# Editing a nanobody against a putative sulfur carrier protein

The target is a putative sulfur carrier protein from Gammaproteobacteria.

Target sequence: MSTIQVELPAALQPLADGAAVMALDGTSVGDALAALQARHLAVGQRILTRGGALREHVNIFLDEDDVRALAGLETPLAGYRRMTIVPSVAGG

Starting nanobody, numbered sequentially along the chain: DVQLQESGGGLVQAGGSLRLSCAASGSIFSGNAVGWWRQAPGKEREFVARISPGGGPVLADSVKGRFTISIDSAENTLALQMNRLKPEDTAVYYCFAASGRLYWGQGTQVTVSS

Predicted complex (target, then binder):
Amino acid sequence: MSTIQVELPAALQPLADGAAVMALDGTSVGDALAALQARHLAVGQRILTRGGALREHVNIFLDEDDVRALAGLETPLAGYRRMTIVPSVAGG
Amino acid sequence: DVQLQESGGGLVQAGGSLRLSCAASGSIFSGNAVGWWRQAPGKEREFVARISPGGGPVLADSVKGRFTISIDSAENTLALQMNRLKPEDTAVYYCFAASGRLYWGQGTQVTVSS
Repeated sequence: MSTIQVELPAALQPLADGAAVMALDGTSVGDALAALQARHLAVGQRILTRGGALREHVNIFLDEDDVRALAGLETPLAGYRRMTIVPSVAGG
Repeated sequence: DVQLQESGGGLVQAGGSLRLSCAASGSIFSGNAVGWWRQAPGKEREFVARISPGGGPVLADSVKGRFTISIDSAENTLALQMNRLKPEDTAVYYCFAASGRLYWGQGTQVTVSS
């Protein structure tokens, strides 16, 4: 079980009661995102599909590492300090 | 499919040193997040050290200043130098790599006697 500082993009902050950063617990990226969704359903819906997969145009970084290049939602959080959620804008 | 194999474990007295190595059957240590976890009896696996392509080495607080992690790209091996070993470092040490999915080695036992 690890604690990670999750940074939300400006577009999602209103859906999280204005929070730009929050601490979430989990063993994996997926656990932390599930905790995020449990706390702020609308934020989770923008990040995850109904089946629990990361939406195609959402990127997540653990520190400087792109989670998709690691092990996706199974990537362990231990040793990372920050999770940055980057929803893609048009084209990317 | 990548196979990871650890070596270098053994019995050592407190204050001693060991060097663990992890060999891979493919070129996985370059460009990926790679590192070491450990599991003591009756405990969950815990993070020890990682090298990330973007960020370099990261050590768990409990081993900072005592352990060093490195990659030998020419030999395709990942190493963990463990100095000033303590009894609480006793565990099975696992090599790991994250490259699209998680890869784990079989583990090597490190035992530190007091």

All structures and binding effects here are computed estimates, untested by experiment.

## Step 1

Problem: I'm curious whether S52P+L102I leaves the target bound more firmly than does the starting nanobody, our first template.

Solution: No, far less firmly, by prediction. In the template, binder S52 in CDR2 hydrogen-bonds to target D65, and binder L102 in CDR3 rests against target A71 and P76. The variant cannot be placed reliably on the target. Proline removes a hydroxyl and restricts the backbone, while isoleucine moves a branch closer to the main chain. Either could matter, and this step cannot separate them. Neither edit is kept.

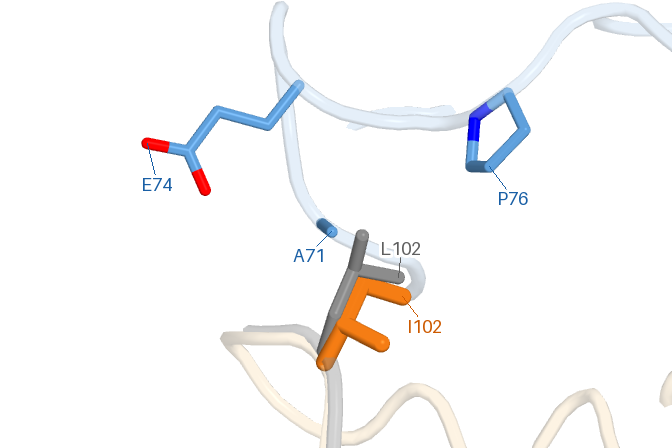
L102I, overlaid on the earlier pose near target A71, E74 and P76, with the old side chain gray, the new one orange and target residues blue. Each close-up shows one of several predicted models, with close polar atoms joined by dashes; the text counts only contacts that most of the models share.

## Step 2

Problem: Good or bad for binding: P53K?

Solution: Good, according to the prediction. Binder P53 in CDR2 only grazes target D65, and the lysine makes no lasting contact with the target, so the contacts do not explain the gain. A positive charge near an acidic target loop may help, as might freeing the backbone from proline. P53K enters the template.

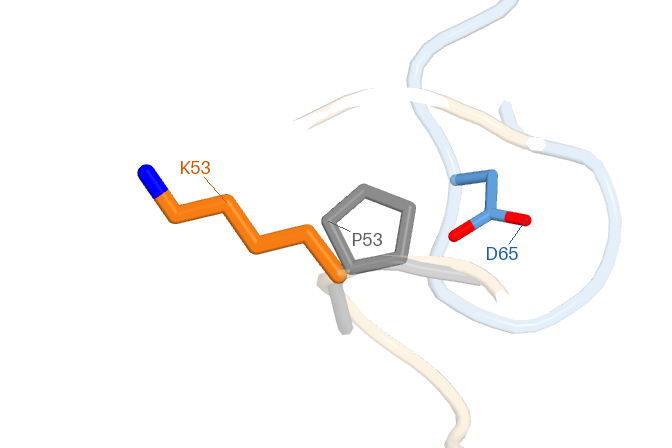
P53K beside target D65.

## Step 3

Problem: Does S52D render the binder less effective at binding the target?

Solution: Yes, it is predicted to be far less effective. Binder S52 hydrogen-bonds to target D65, whereas the aspartate variant has no trustworthy binding arrangement. A hydroxyl can donate a hydrogen bond to a carboxylate, but a second carboxylate normally cannot and would probably repel it. Serine stays.

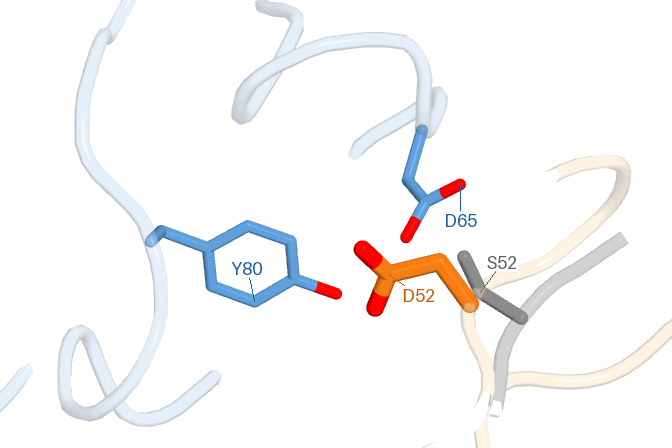
S52D, overlaid on the earlier pose, with target D65 and Y80.

## Step 4

Problem: Does R50Y+G54E cost us anything in binding to the target?

Solution: Yes, a great deal of predicted binding is lost. In CDR2, binder R50 hydrogen-bonds to the backbone of target A78 and G79 and lies against target G79 and Y80. Binder G54 just brushes target E64 and D65. After the edits, the binder's placement is uncertain.

Tyrosine lacks arginine's charge and multiple hydrogen-bond donors, and glutamate brings a negative charge toward two target acids. Both are plausible causes, though neither is isolated. The template is unchanged.

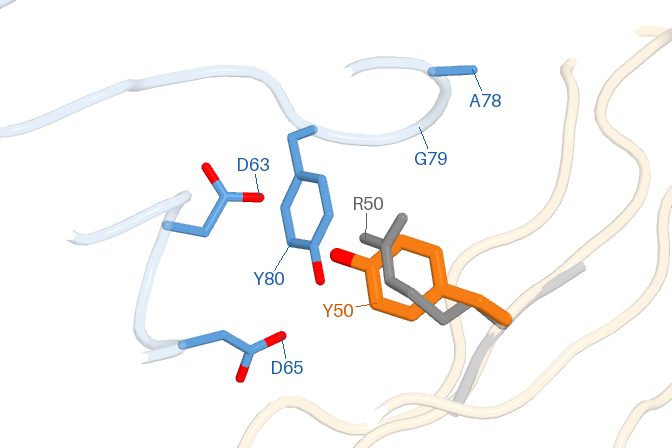
R50Y, overlaid on the earlier pose, with target D63, D65, A78, G79 and Y80.

## Step 5

Problem: I'd appreciate your insight: does V58I leave the target bound more firmly than the template does?

Solution: No, the modelled binding is less firm. Binder V58 in CDR2 sits against target G79, but isoleucine only skims that residue despite its extra carbon. Glycine offers little but backbone to lean on, so shape may matter more here than added hydrophobic bulk. Valine is retained.

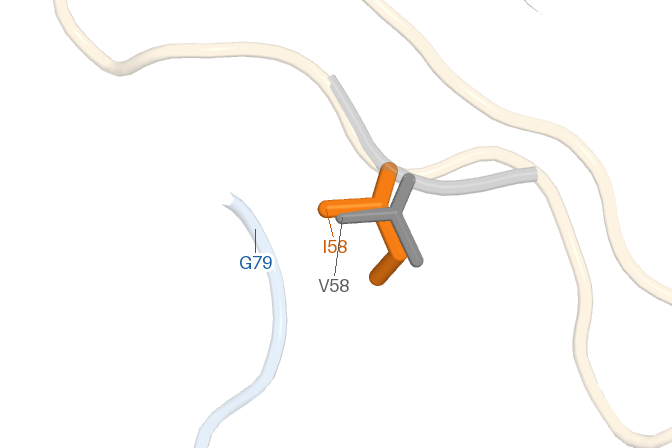
V58I next to target G79.

## Step 6

Problem: Is G100P good or bad for binding?

Solution: Bad, with a large predicted loss. In the current template, binder G100 in CDR3 forms backbone-to-backbone hydrogen bonds with A69 and L70 in a target helix. The proline variant finds no convincing placement. Proline has no backbone NH and permits only a narrow range of conformations, so it probably disrupts this main-chain pairing. The edit is dropped.

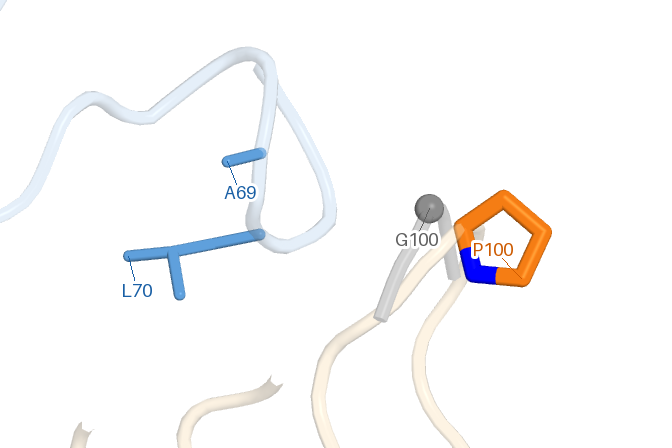
G100P with target A69 and L70.

## Step 7

Problem: Does L102N make the binder less effective at binding the target?

Solution: No, it is predicted to be more effective. Binder L102 makes nonpolar contact with target A71 and P76, while asparagine instead hydrogen-bonds to the backbone of target E74. Elsewhere, binder A33 now meets target L70, and binder F96 settles against target P76.

The amide seems to suit the accessible backbone of this target loop, and it may let other binder residues fit more closely. L102N joins P53K in the template.

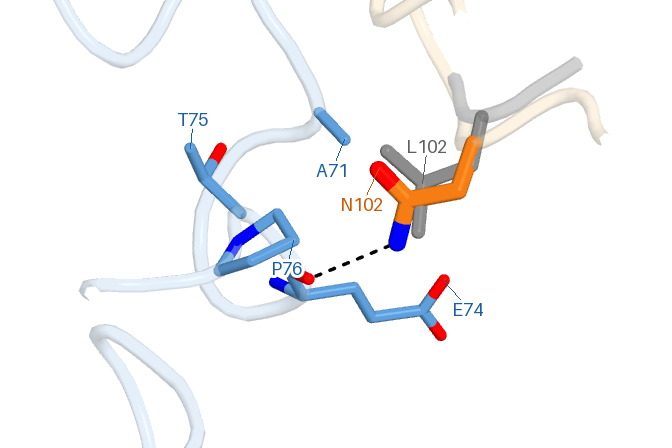
L102N among target A71, E74, T75 and P76.

## Step 8

Problem: Does G100I cost us any binding to the target?

Solution: Yes, the computed loss is large. The backbone of binder G100 hydrogen-bonds to that of target L70, and with isoleucine no dependable complex emerges. A bulky, branched side chain may crowd this close approach or prevent a loop shape that glycine adopts easily. The template keeps glycine.

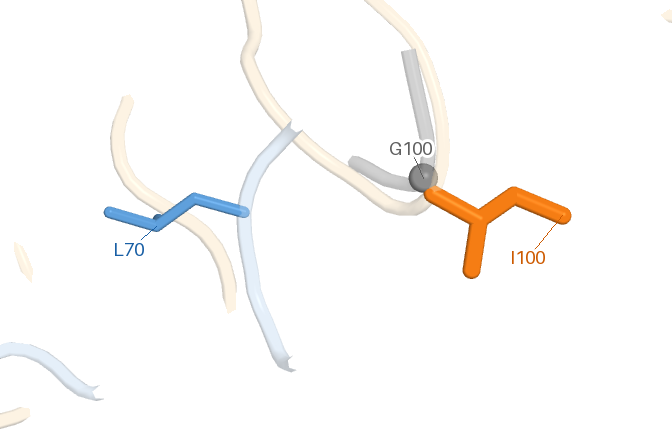
G100I beside target L70.

## Step 9

Problem: I'm curious about G100V: is the target held more firmly than with the template?

Solution: No, far less firmly in the prediction. The same backbone hydrogen bond from binder G100 to target L70 is at stake, and again the variant's position is unresolved. Valine is smaller than isoleucine but also branches next to the backbone. Together with proline, these results suggest a need for glycine's small size or conformational freedom. G100 stays.

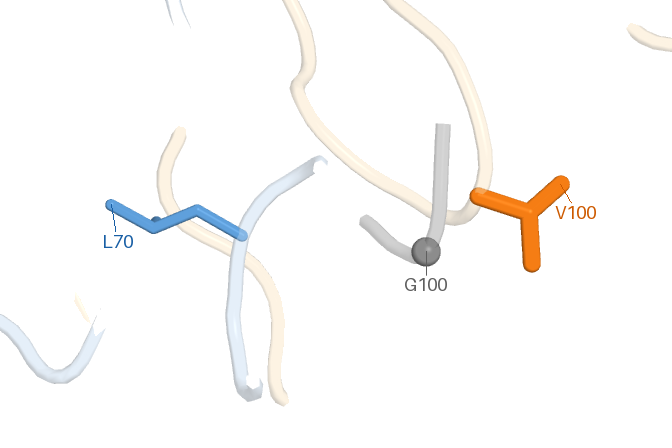
G100V beside target L70.

## Step 10

Problem: Good or bad for binding: N32G+G54A?

Solution: Good, as predicted binding improves. In CDR1, binder N32 lightly touches target A69, and glycine makes similarly faint contact with target A69 and L70. In CDR2, binder G54's backbone hydrogen bond to target D65 gives way to alanine resting against target E64.

Binder R50 also gains a salt bridge with target D63 while losing its hydrogen bond to the backbone of target A78, and binder A33 loses its packing against target L70. The new charge pairing and alanine contact may outweigh the losses, but neither edit can be credited alone. Both enter the template.

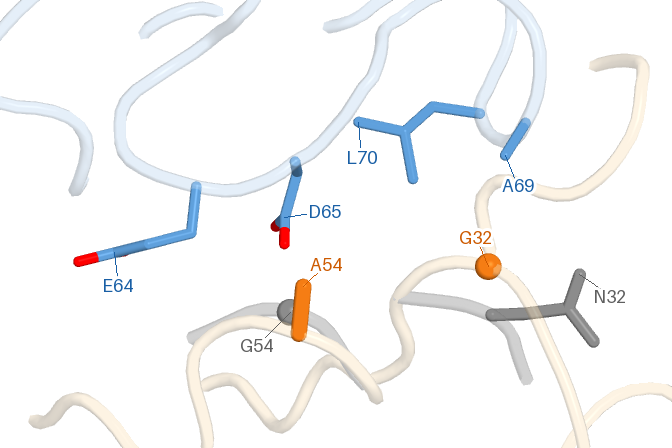
N32G+G54A with target E64, D65, A69 and L70.

## Step 11

Problem: Does A98D render the binder less effective against the target?

Solution: Yes, binding is expected to be far weaker. Binder A98 in CDR3 lies against target L70, and the aspartate variant cannot be positioned with confidence. Pressing a carboxylate against leucine would strip water from the charge without supplying a partner, a likely reason for the loss. The edit is discarded.

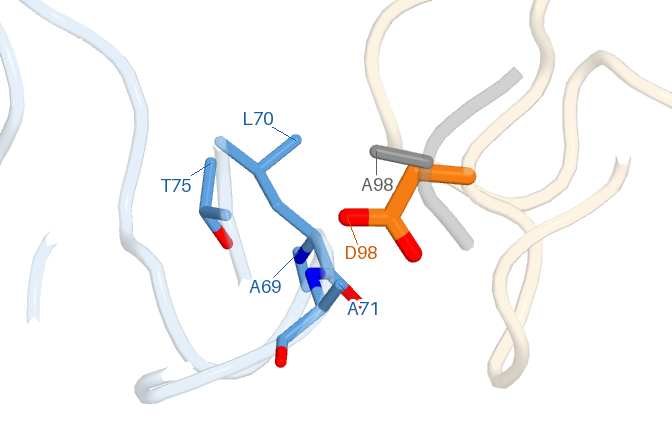
A98D, overlaid on the earlier pose, with target A69, L70, A71 and T75.

## Step 12

Problem: Is there any cost in binding from A98V?

Solution: Yes, a large predicted cost. Binder A98 touches target L70, and valine keeps that contact while also reaching target A71. The contacts alone do not explain the loss. Since both aspartate and valine fare poorly, the space may comfortably fit only a very small side chain. Alanine remains.

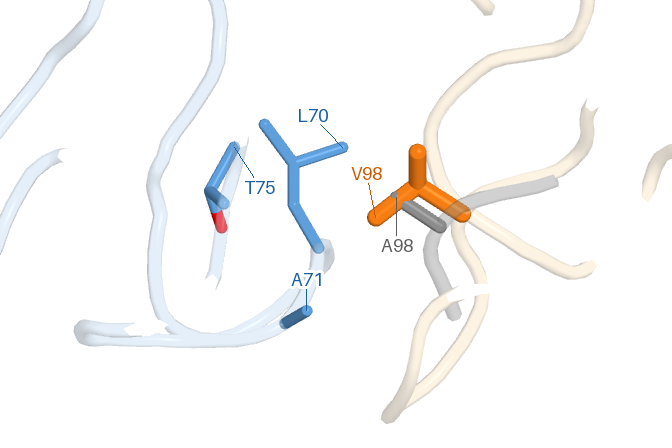
A98V with target L70, A71 and T75.

## Step 13

Problem: I'd welcome your view on whether S52A leaves the target bound more firmly than the template does.

Solution: No, the computed binding is much less firm. Alanine removes the hydroxyl through which binder S52 bonds to target D65, and no reliable arrangement is found. Because this edit adds neither charge nor bulk, it points to the hydrogen bond itself as important. That reading also fits the proline and aspartate variants. S52 is kept.

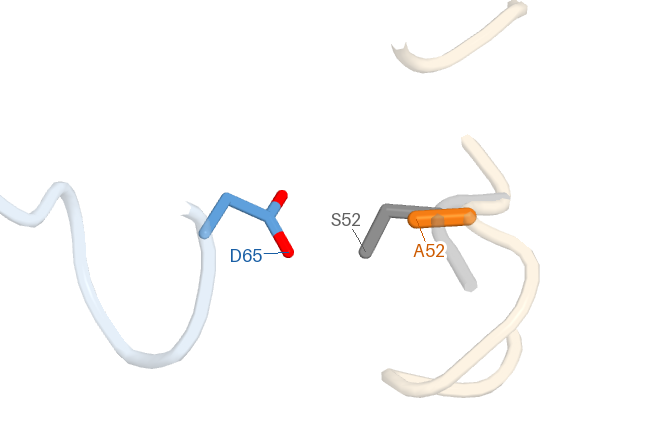
S52A, overlaid on the earlier pose, near target D65.

## Step 14

Problem: Good or bad for binding: A33D?

Solution: Bad, by a wide predicted margin. Binder A33 in CDR1 has only glancing contact with target D65, L70 and Y80. Aspartate gains a hydrogen bond to target Y80, but the binder shifts on the target. A negative charge close to an acid and a leucine may force that move, at a price the new bond cannot repay. The template keeps A33.

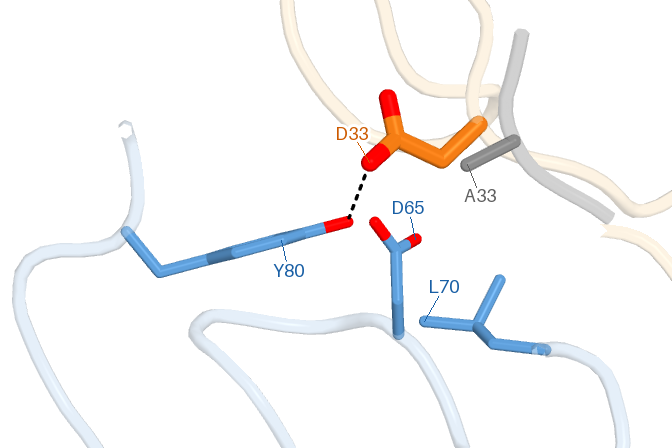
A33D among target D65, L70 and Y80.

## Step 15

Problem: Does N102I leave the binder less effective at binding the target?

Solution: Yes, less effective, as modelled. Binder N102's hydrogen bond to the backbone of target E74 is replaced by nonpolar contact with target A71 and P76, much as leucine had. Binder F96 also loses its packing against target P76. Both hydrophobic residues thus trail asparagine, suggesting that the polar bond and the accompanying F96 contact are worth more. N102 stays.

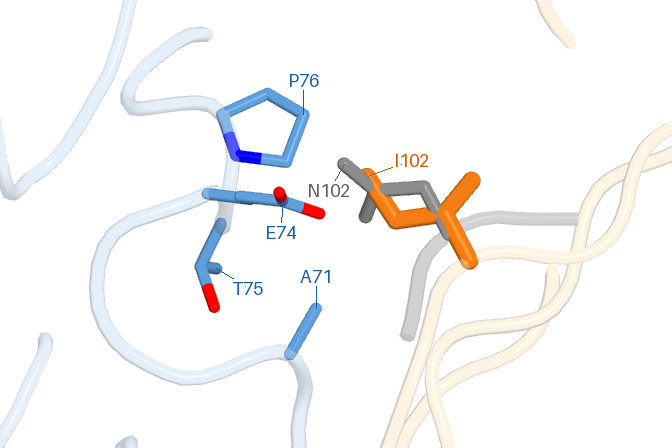
N102I with target A71, E74, T75 and P76.

## Step 16

Problem: Does F96I cost us anything in binding to the target?

Solution: Yes, predicted binding falls. Binder F96 in CDR3 lies against target P76, whereas isoleucine makes no consistent target contact. Binder N102 also loses its bond to the backbone of target E74.

Hydrogen bonds to the target backbone appear elsewhere, from binder G32 to target A69, binder R50 to target A78 and binder R101 to target L70, but they do not compensate. Aromatic rings often stack well against proline, and isoleucine probably lacks the reach and flat face to do so. The edit is not kept.

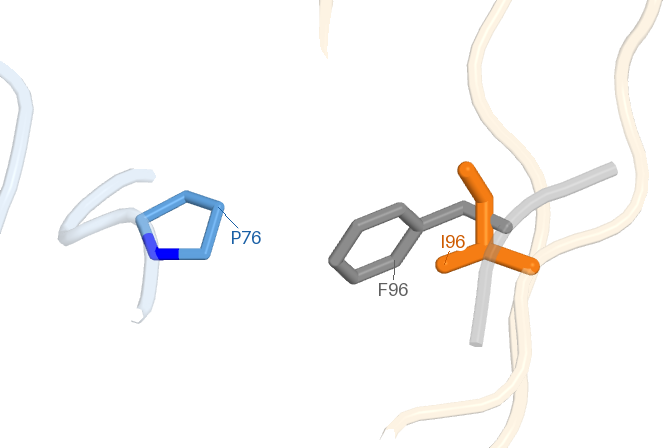
F96I near target P76.

## The resulting design

The best design is the template from step 10, carrying N32G+P53K+G54A+L102N. It is predicted to bind far better than the starting nanobody, and its interface is modelled with confidence.

Final sequence: DVQLQESGGGLVQAGGSLRLSCAASGSIFSGGAVGWWRQAPGKEREFVARISKAGGPVLADSVKGRFTISIDSAENTLALQMNRLKPEDTAVYYCFAASGRNYWGQGTQVTVSS

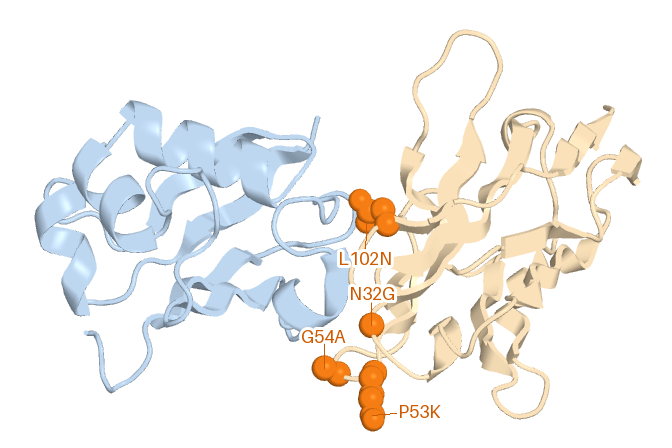
The whole final complex, with the target pale blue, the binder pale orange and side chains that differ from the start as orange spheres.

## What this target wants from a binder

At the target's acidic loop, D63 to D65, the predictions favor positive charge and a small hydrogen-bond donor. Binder R50 pairs with target D63 and also bonds to target Y80 and the G79 backbone, while binder S52 offers its hydroxyl to target D65. Binder K53 is favored without a steady contact. Binder A54, against target E64, and binder G32 are supported only as a pair.

At target L70, the predictions favor very small binder residues: A98 for packing and G100 for a backbone hydrogen bond.

Along target E74 to G79, they favor an amide at binder N102, an aromatic ring at binder F96, and valine over isoleucine at binder position 58. The binder's framework residues W37 and F47 cover target P76, A78 and G79, though no edit tests them.

The predictions argue against aspartate at binder positions 33, 52 and 98, losing the hydroxyl at 52, adding bulk at 98 or 100, and leucine or isoleucine at 102.